# Mutations in a minibinder against the Mod(R) protein

The target was the Modifier of rudimentary (Mod(R)) protein from Strongyloidea, or possibly one domain of it.

Target sequence: MASIRNMTVDQLNELLYNETRFDALIDSLPQVKALHDQAATLRSEVESLKAKLDEVSSSKSLDTTSNLLQVAAQEADDEAESTTKAFLAGTISAEQFLKDLLEKKTLAHLRKIKSDRLITILRDQQYAQPAPPVPPRTAPYPEIPVPNRRSFY

Starting binder sequence: QDREERKREAKREFAEAKERLDELLRALKGSPGPDPDDRRDMRKEIAEAAERIVEIFFKLMAIEQ

Co-folded model of the target and the binder:
Amino acid sequence: MASIRNMTVDQLNELLYNETRFDALIDSLPQVKALHDQAATLRSEVESLKAKLDEVSSSKSLDTTSNLLQVAAQEADDEAESTTKAFLAGTISAEQFLKDLLEKKTLAHLRKIKSDRLITILRDQQYAQPAPPVPPRTAPYPEIPVPNRRSFY
Amino acid sequence: QDREERKREAKREFAEAKERLDELLRALKGSPGPDPDDRRDMRKEIAEAAERIVEIFFKLMAIEQ
Repeated sequence: MASIRNMTVDQLNELLYNETRFDALIDSLPQVKALHDQAATLRSEVESLKAKLDEVSSSKSLDTTSNLLQVAAQEADDEAESTTKAFLAGTISAEQFLKDLLEKKTLAHLRKIKSDRLITILRDQQYAQPAPPVPPRTAPYPEIPVPNRRSFY
Repeated sequence: QDREERKREAKREFAEAKERLDELLRALKGSPGPDPDDRRDMRKEIAEAAERIVEIFFKLMAIEQ
């Protein structure tokens, strides 16, 4: 699996500088490829798991998997915060910071997507309701409200 | 159509964030004195710009799906 580690400051500058290559580079980023590969794998696993669920009739396993993914996503976000604190303290370079930040944030994002996919599958299987169901207590960390992207510390 | 408009807007936001990050990196490299307060403030600005780029990148990834 390709990692963000292959994106140096020079590669970020190349991406940011060349407008003609901007679209191609974004579409070809290893993170995008990794996301597509993981999504395909997850879809196949979820379809197989749904068939087994019909036999076992156990929604607890999907709830447990979704919860574990949320915990793992939070761990990656905590590591990204730790990397940011190290950069603010001046103990790592900007290049190291950018590399680590991209890596940890991508990992957290992928885990959140997988978890949200499982939650949606569980909700859709339980009831087809004309009104939305009561939201589960599953979002200690969707996002900080983002009214202003410049100051999101 | 609507997807393409959101993609164009996100790409514009990315270009703006990239320009801001480049500006900050040049300023850090060219910083004239050993003023620790100025360097700390500049690192804070760089961290903010970097996290904005990450958010826009995820926005672009979501639009592609």

All structures and binding effects here were computed, not measured, and may be mistaken.

1. Carrying Arg43Trp/Glu55Asp/Lys59Gln, the binder was predicted to bind less well than the starting design, the first incumbent. All three positions lay on the binder's second helix. Arg43 had rested against the target's Phe87, Leu88 and Gly90, whereas Glu55 and Lys59 had no lasting partners. The candidate could not be placed reliably on the target, so its new contacts were unknown. Suspicion fell on the exchange of a flexible, charged arginine for a rigid indole ring, but this candidate alone could not separate the three mutations. None was kept.

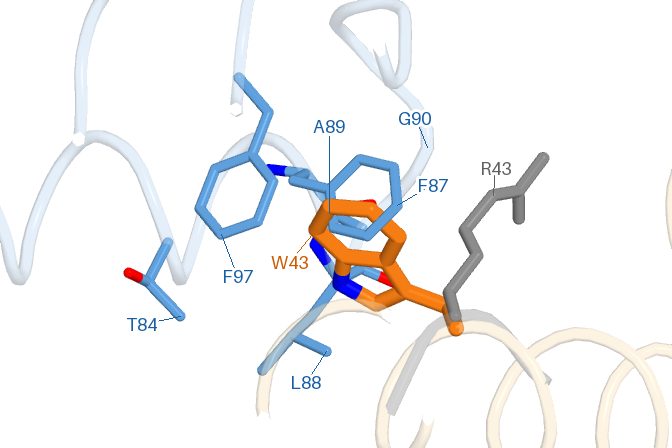
Arg43Trp, overlaid on the earlier pose near the target's Phe87, Leu88 and Gly90, with the old side chain in gray, the new one in orange and target residues in blue. Each close-up shows one of several predicted models, with close polar atoms joined by dashes; the text goes by what most predictions agree on, which may be fewer bonds.

2. As far as predicted binding went, Ala50Met was detrimental. Ala50, on the second helix, had packed against the target's Phe97, and with methionine in its place no dependable pose emerged. An alanine that already reaches an aromatic ring may mark a point where two helices approach closely. If so, the longer methionine had too little room, however well its hydrophobic character matched the surface. Alanine stayed.

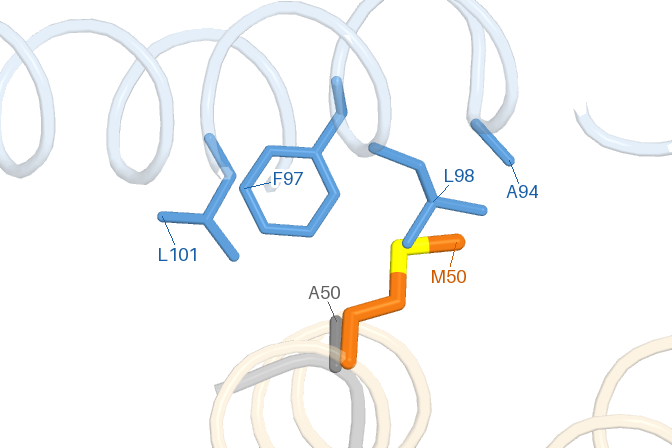
Ala50Met, overlaid on the earlier pose beside the target's Ala94, Phe97, Leu98 and Leu101.

3. For the Val54Glu variant, the computed strength of binding shrank sharply. Val54, one helical turn beyond Ala50, had lain against the target's Leu101 and Lys105; the mutant's position on the target was uncertain. A nearby lysine might seem to invite an acidic partner, but much of a lysine side chain is hydrocarbon. The likely reading was that this site needed nonpolar packing, and that any attraction to Lys105 could not repay the cost of stripping water from a carboxylate beside Leu101. The mutation was discarded.

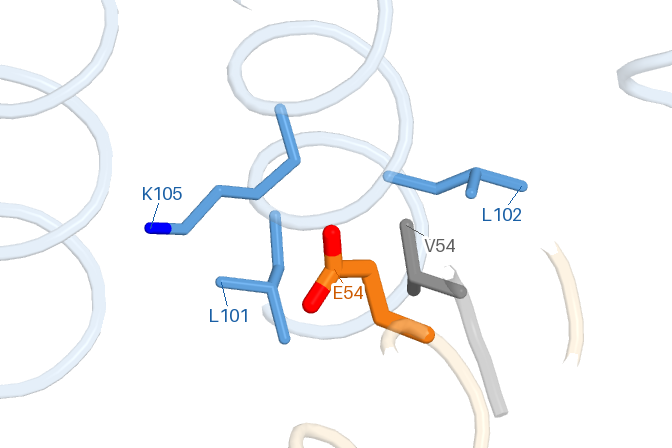
Val54Glu with the target's Leu101, Leu102 and Lys105.

4. When Arg40Glu was introduced, predicted binding stayed about the same. Arg40, near the start of the second helix, had only grazed the target's Leu88, and glutamate made no persistent contact. The binder shifted, bringing its Leu21 onto the target's Leu98 while its Phe57 left the target's Leu29. That the charge could be reversed with so little effect suggested that the arginine had contributed little. The incumbent was retained.

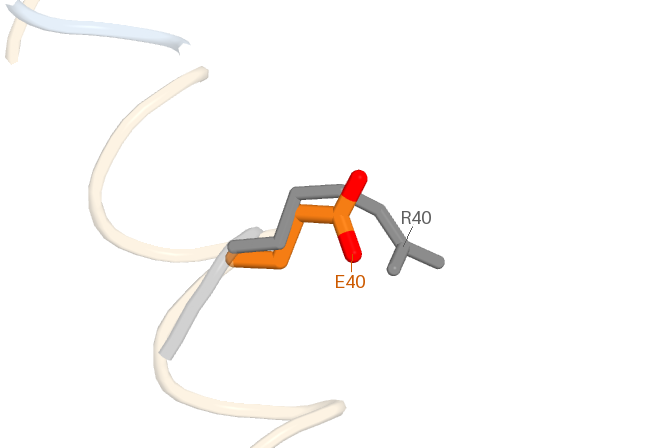
Arg40Glu, with the old binder overlaid on the new pose and no target residue near enough to be drawn.

5. Variant Arg43Lys was predicted to lower affinity severely. The arginine's packing against the target's Phe87, Leu88 and Gly90 gave way to a complex that could not be modelled with confidence. Lysine preserves the positive charge, so charge alone evidently did not account for the role of this position. Arginine's greater reach and its flat guanidinium group, which can lie against other groups and donate hydrogen bonds in several directions, were plausible reasons for the difference. Arg43 remained.

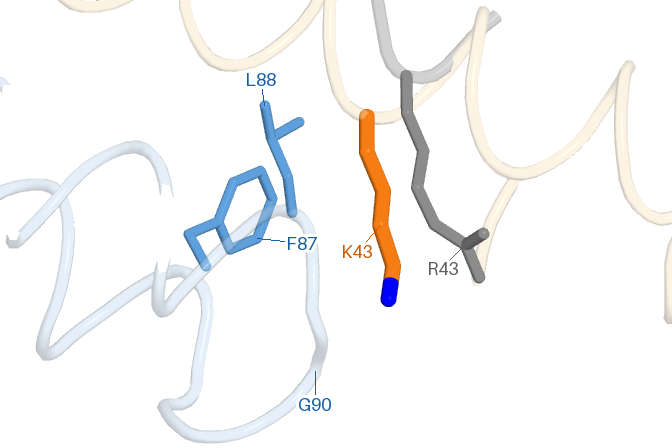
Arg43Lys with the target's Phe87, Leu88 and Gly90.

6. With Ala47Gly, the binder was expected to bind far more weakly than the incumbent. Ala47, on the second helix, had touched both Phe87 and Phe97 of the target, and the glycine candidate yielded no trustworthy arrangement. Removing the methyl group presumably left a gap against these rings. Glycine also makes a helix less stable, and the two effects could not be told apart. The mutation was not adopted.

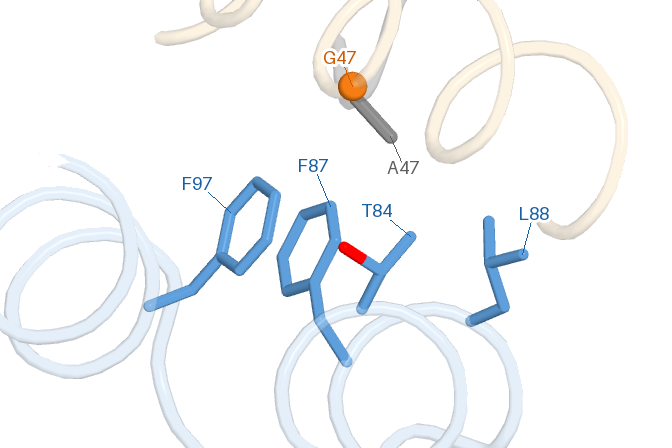
Ala47Gly with the target's Thr84, Phe87, Leu88 and Phe97.

7. In terms of modelled binding, Arg52Lys was neutral. Neither residue held a steady contact with the target from this position on the second helix. The pose moved, separating the binder's Phe14 from the target's Leu15 and ending a close approach between two acidic residues, the binder's Glu64 and the target's Asp27. The same substitution had been costly at position 43, which showed that whether a mutation is conservative depends on its surroundings. The incumbent stood.

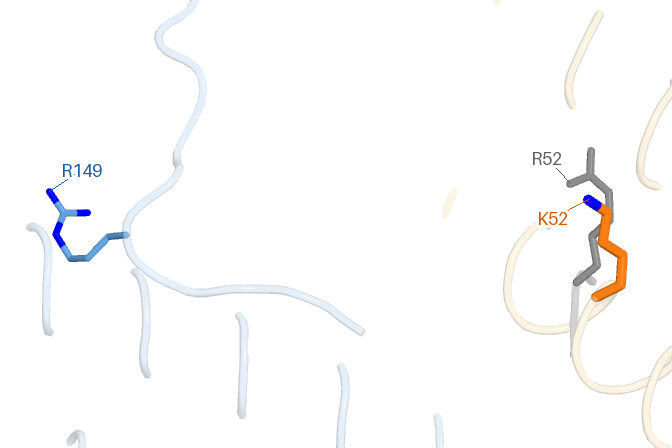
Arg52Lys with the target's Arg149.

8. For Lys18Leu, the predicted strength of binding fell. Lys18, on the binder's first helix, had packed against the target's Leu16 and Tyr17 and formed a hydrogen bond to the backbone of Leu16. No reliable pose was found for the mutant. Leucine could in principle supply nonpolar packing, but its side chain cannot donate a hydrogen bond, and that loss may have mattered in this arrangement. Lysine was kept.

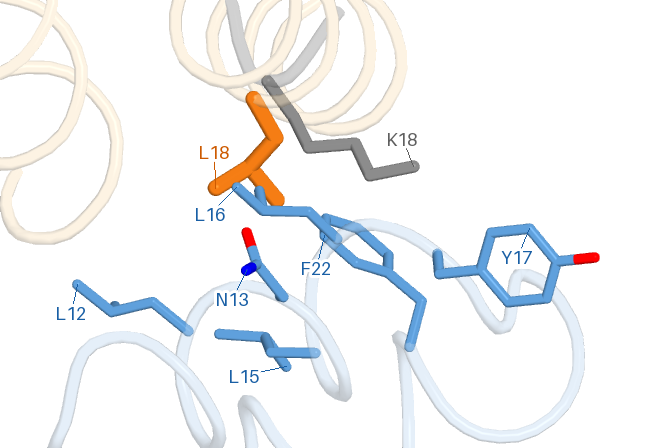
Lys18Leu, overlaid on the earlier pose near the target's Leu15, Leu16, Tyr17 and Phe22.

9. Once Arg40Leu was introduced, predicted binding improved. Where arginine had merely brushed the target's Leu88, leucine packed against it. The binder also repositioned, and its Arg43 gained a hydrogen bond to the backbone of the target's Phe87 while leaving Gly90. The binder's Phe14 and Phe57 lost their contacts with the target's Leu15 and Leu29, respectively. Taken with the indifferent result for glutamate, this suggested that the benefit came from offering Leu88 a hydrophobic partner, more than from removing a positive charge. The candidate became the incumbent.

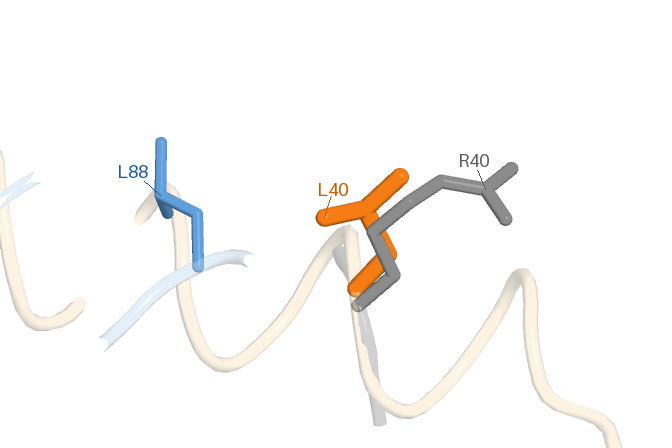
Arg40Leu beside the target's Leu88, with the old binder overlaid on the new pose.

10. Variant Ala47Val was computed to enhance affinity over the new incumbent. Valine kept alanine's contacts with the target's Phe87 and Phe97 and extended them to Thr84 and Leu88. With an accompanying shift in pose, the binder's Leu25 settled on the target's Leu98. Glycine, alanine and valine thus formed a consistent series, in which added nonpolar bulk appeared to fill a hollow more completely, although valine is a poorer helix former than alanine. Val47 was carried forward together with Leu40.

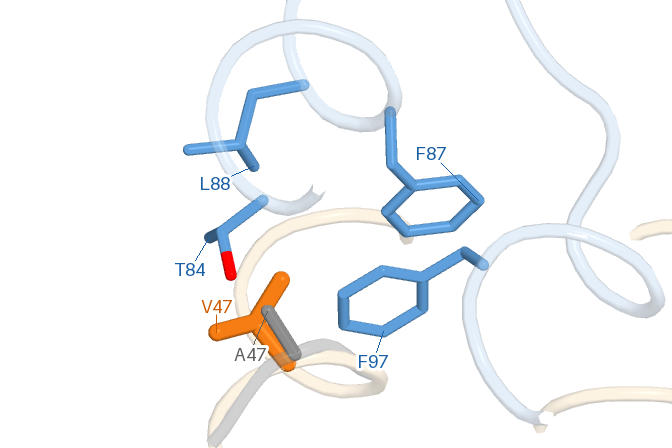
Ala47Val among the target's Thr84, Phe87, Leu88 and Phe97.

11. Bearing Phe58Asp, the binder was greatly impaired in predicted binding. Phe58, toward the far end of the second helix, had spread across the target's Lys105, Thr106 and His109. In the altered pose, aspartate reached only His109. These target residues are polar, yet their methylene groups, methyl group and ring also offer surfaces for packing. A short, charged side chain probably covered them poorly and was costly to withdraw from water. The incumbent was unchanged.

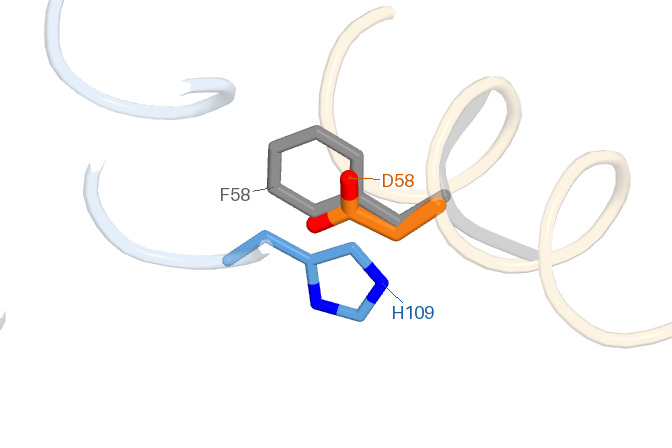
Phe58Asp beside the target's His109, with the old binder overlaid on the new pose.

12. For modelled binding, Arg43Trp on its own was strongly detrimental. In the incumbent, Arg43 packed on the target's Phe87 and hydrogen-bonded to its backbone; with tryptophan, the binder had no well-defined placement. The bulky indole presumably could not reproduce the arginine's reach and geometry. This supported the suspicion raised by the first candidate, although the binder had since changed at other positions. Arginine was again retained.

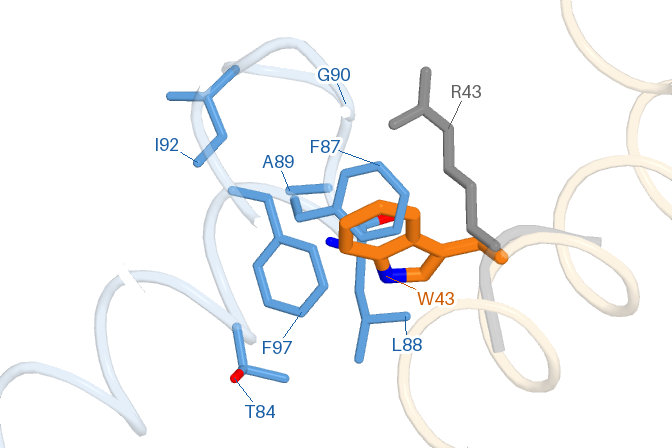
Arg43Trp, overlaid on the earlier pose near the target's Phe87, Leu88, Gly90 and Ile92.

13. In the Phe58Leu variant, the predicted strength of binding persisted. Like aspartate, leucine kept only His109 of the phenylalanine's target partners. Here, however, the shifted pose added packing between the binder's Val54 and the target's Leu102, and between the binder's Met61 and the target's Thr106. These gains may have offset the loss. The comparison implied that position 58 needed hydrophobic character more than an aromatic ring. With no clear advantage for leucine, Phe58 stayed.

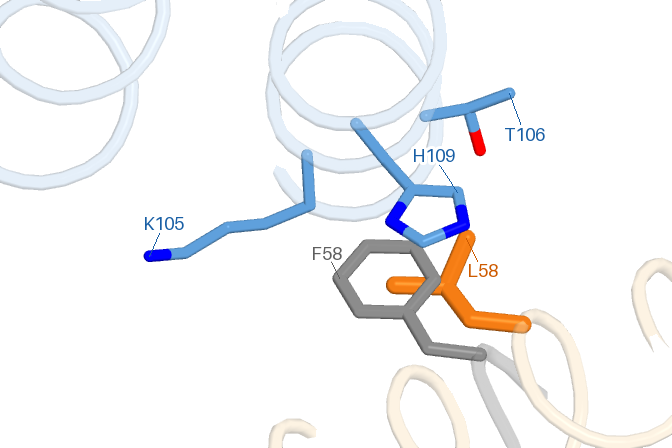
Phe58Leu with the target's Lys105, Thr106 and His109.

14. When Ile46Val/Phe57Arg/Ala62Asp was introduced into the second helix, binding was predicted to strengthen. Val46 preserved isoleucine's packing on the target's Phe87. Phe57 had by then come to rest on the target's Leu102, which Arg57 scarcely reached. Asp62 formed a hydrogen bond to the target's His109, where alanine had had no stable contact. The pose also adjusted, placing the binder's Leu28 on Phe87 and letting its terminal Gln65 hydrogen-bond to the target's Arg117. The new polar contacts could plausibly have outweighed the reduced packing at position 57, but no mutation was tested separately and none could be given the credit. All three passed into the incumbent.

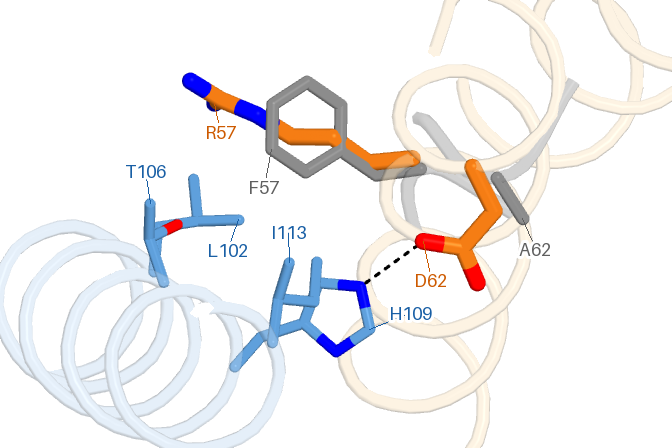
Phe57Arg and Ala62Asp with the target's Leu102, Thr106, His109 and Ile113.

15. Variant Leu28Tyr/Arg43Leu/Ala50Tyr was predicted to be much lower in affinity. In the incumbent, Leu28 on the first helix met the target's Phe87, Arg43 met Phe87 and Leu88, and Ala50 met Phe97. The candidate gave no credible pose. Two tyrosines may have crowded the interface, in keeping with the earlier result for methionine at position 50, and the arginine had been removed as well. The damage could not be apportioned, and the set was rejected.

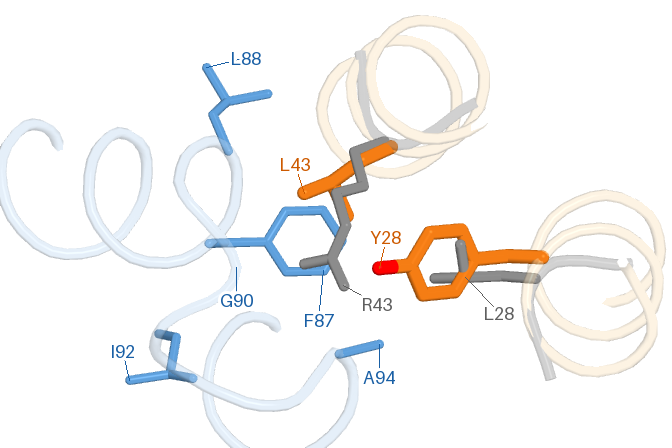
Arg43Leu and Leu28Tyr, overlaid on the earlier pose near the target's Phe87, Leu88, Gly90, Ile92 and Ala94.

16. Carrying Leu28Met/Arg43Met/Asp62Glu, the binder was weaker than the incumbent in computed binding. Met43 maintained the arginine's packing on the target's Phe87 and Leu88, but Met28 made only glancing contact with Phe87, and Glu62 lost the hydrogen bond to His109. The binder's Leu25 and Leu40 also came away from the target's Leu98 and Leu88, respectively. Looser packing and an acidic side chain too long for its partner were both possible causes, though neither was isolated. The mutations were dropped.

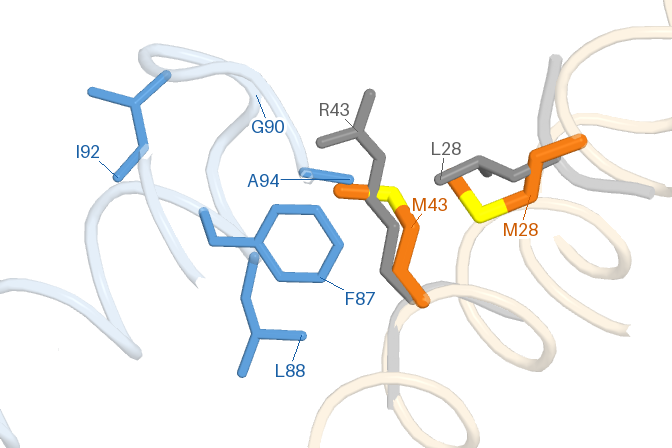
Arg43Met and Leu28Met with the target's Phe87, Leu88, Gly90, Ile92 and Ala94.

The best design overall was candidate 14, which differed from the start by Arg40Leu/Ile46Val/Ala47Val/Phe57Arg/Ala62Asp. It was predicted to bind far better than the starting design, and its interface was modelled with confidence.

Final binder sequence: QDREERKREAKREFAEAKERLDELLRALKGSPGPDPDDRLDMRKEVVEAAERIVEIRFKLMDIEQ

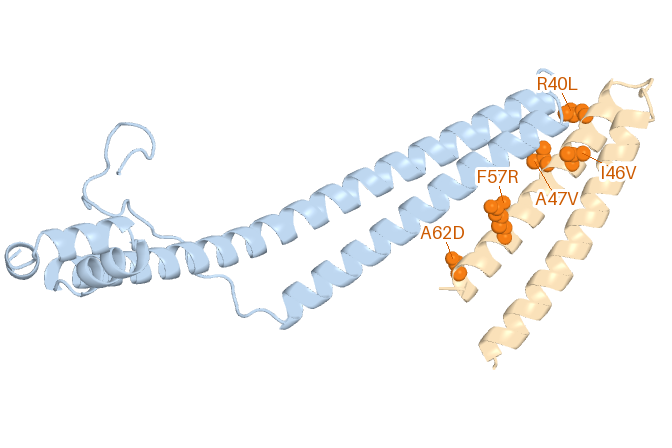
The whole final complex, with the target in pale blue, the binder in pale orange and the side chains that differed from the start as orange spheres.

The predictions favored a binder whose second helix laid closely fitted nonpolar side chains along the target's helical surface. Around the target's Phe87, Leu88 and Phe97, this meant leucine at binder position 40, valine at 47 and a small alanine at 50, supported by Val46 and Leu28. Arginine was preferred at 43, where every candidate that replaced it fared worse. Farther along, Val54 covered the target's Leu101 and Lys105, position 58 accepted phenylalanine or leucine against His109, and Met61 met His109 and Leu110.

The first helix added the binder's Leu21 and Leu25 against the target's Leu98; its initial contacts near the target's amino terminus, including those of Lys18, were absent from the final model. Polar pairings lay at the margins, joining the binder's Lys29, Asp62 and Gln65 to the target's Glu95, His109 and Arg117, respectively, although their separate worth was not established. The predictions argued against acidic residues at 54 or 58, glycine at 47, added bulk at 50, and even a lysine in place of Arg43.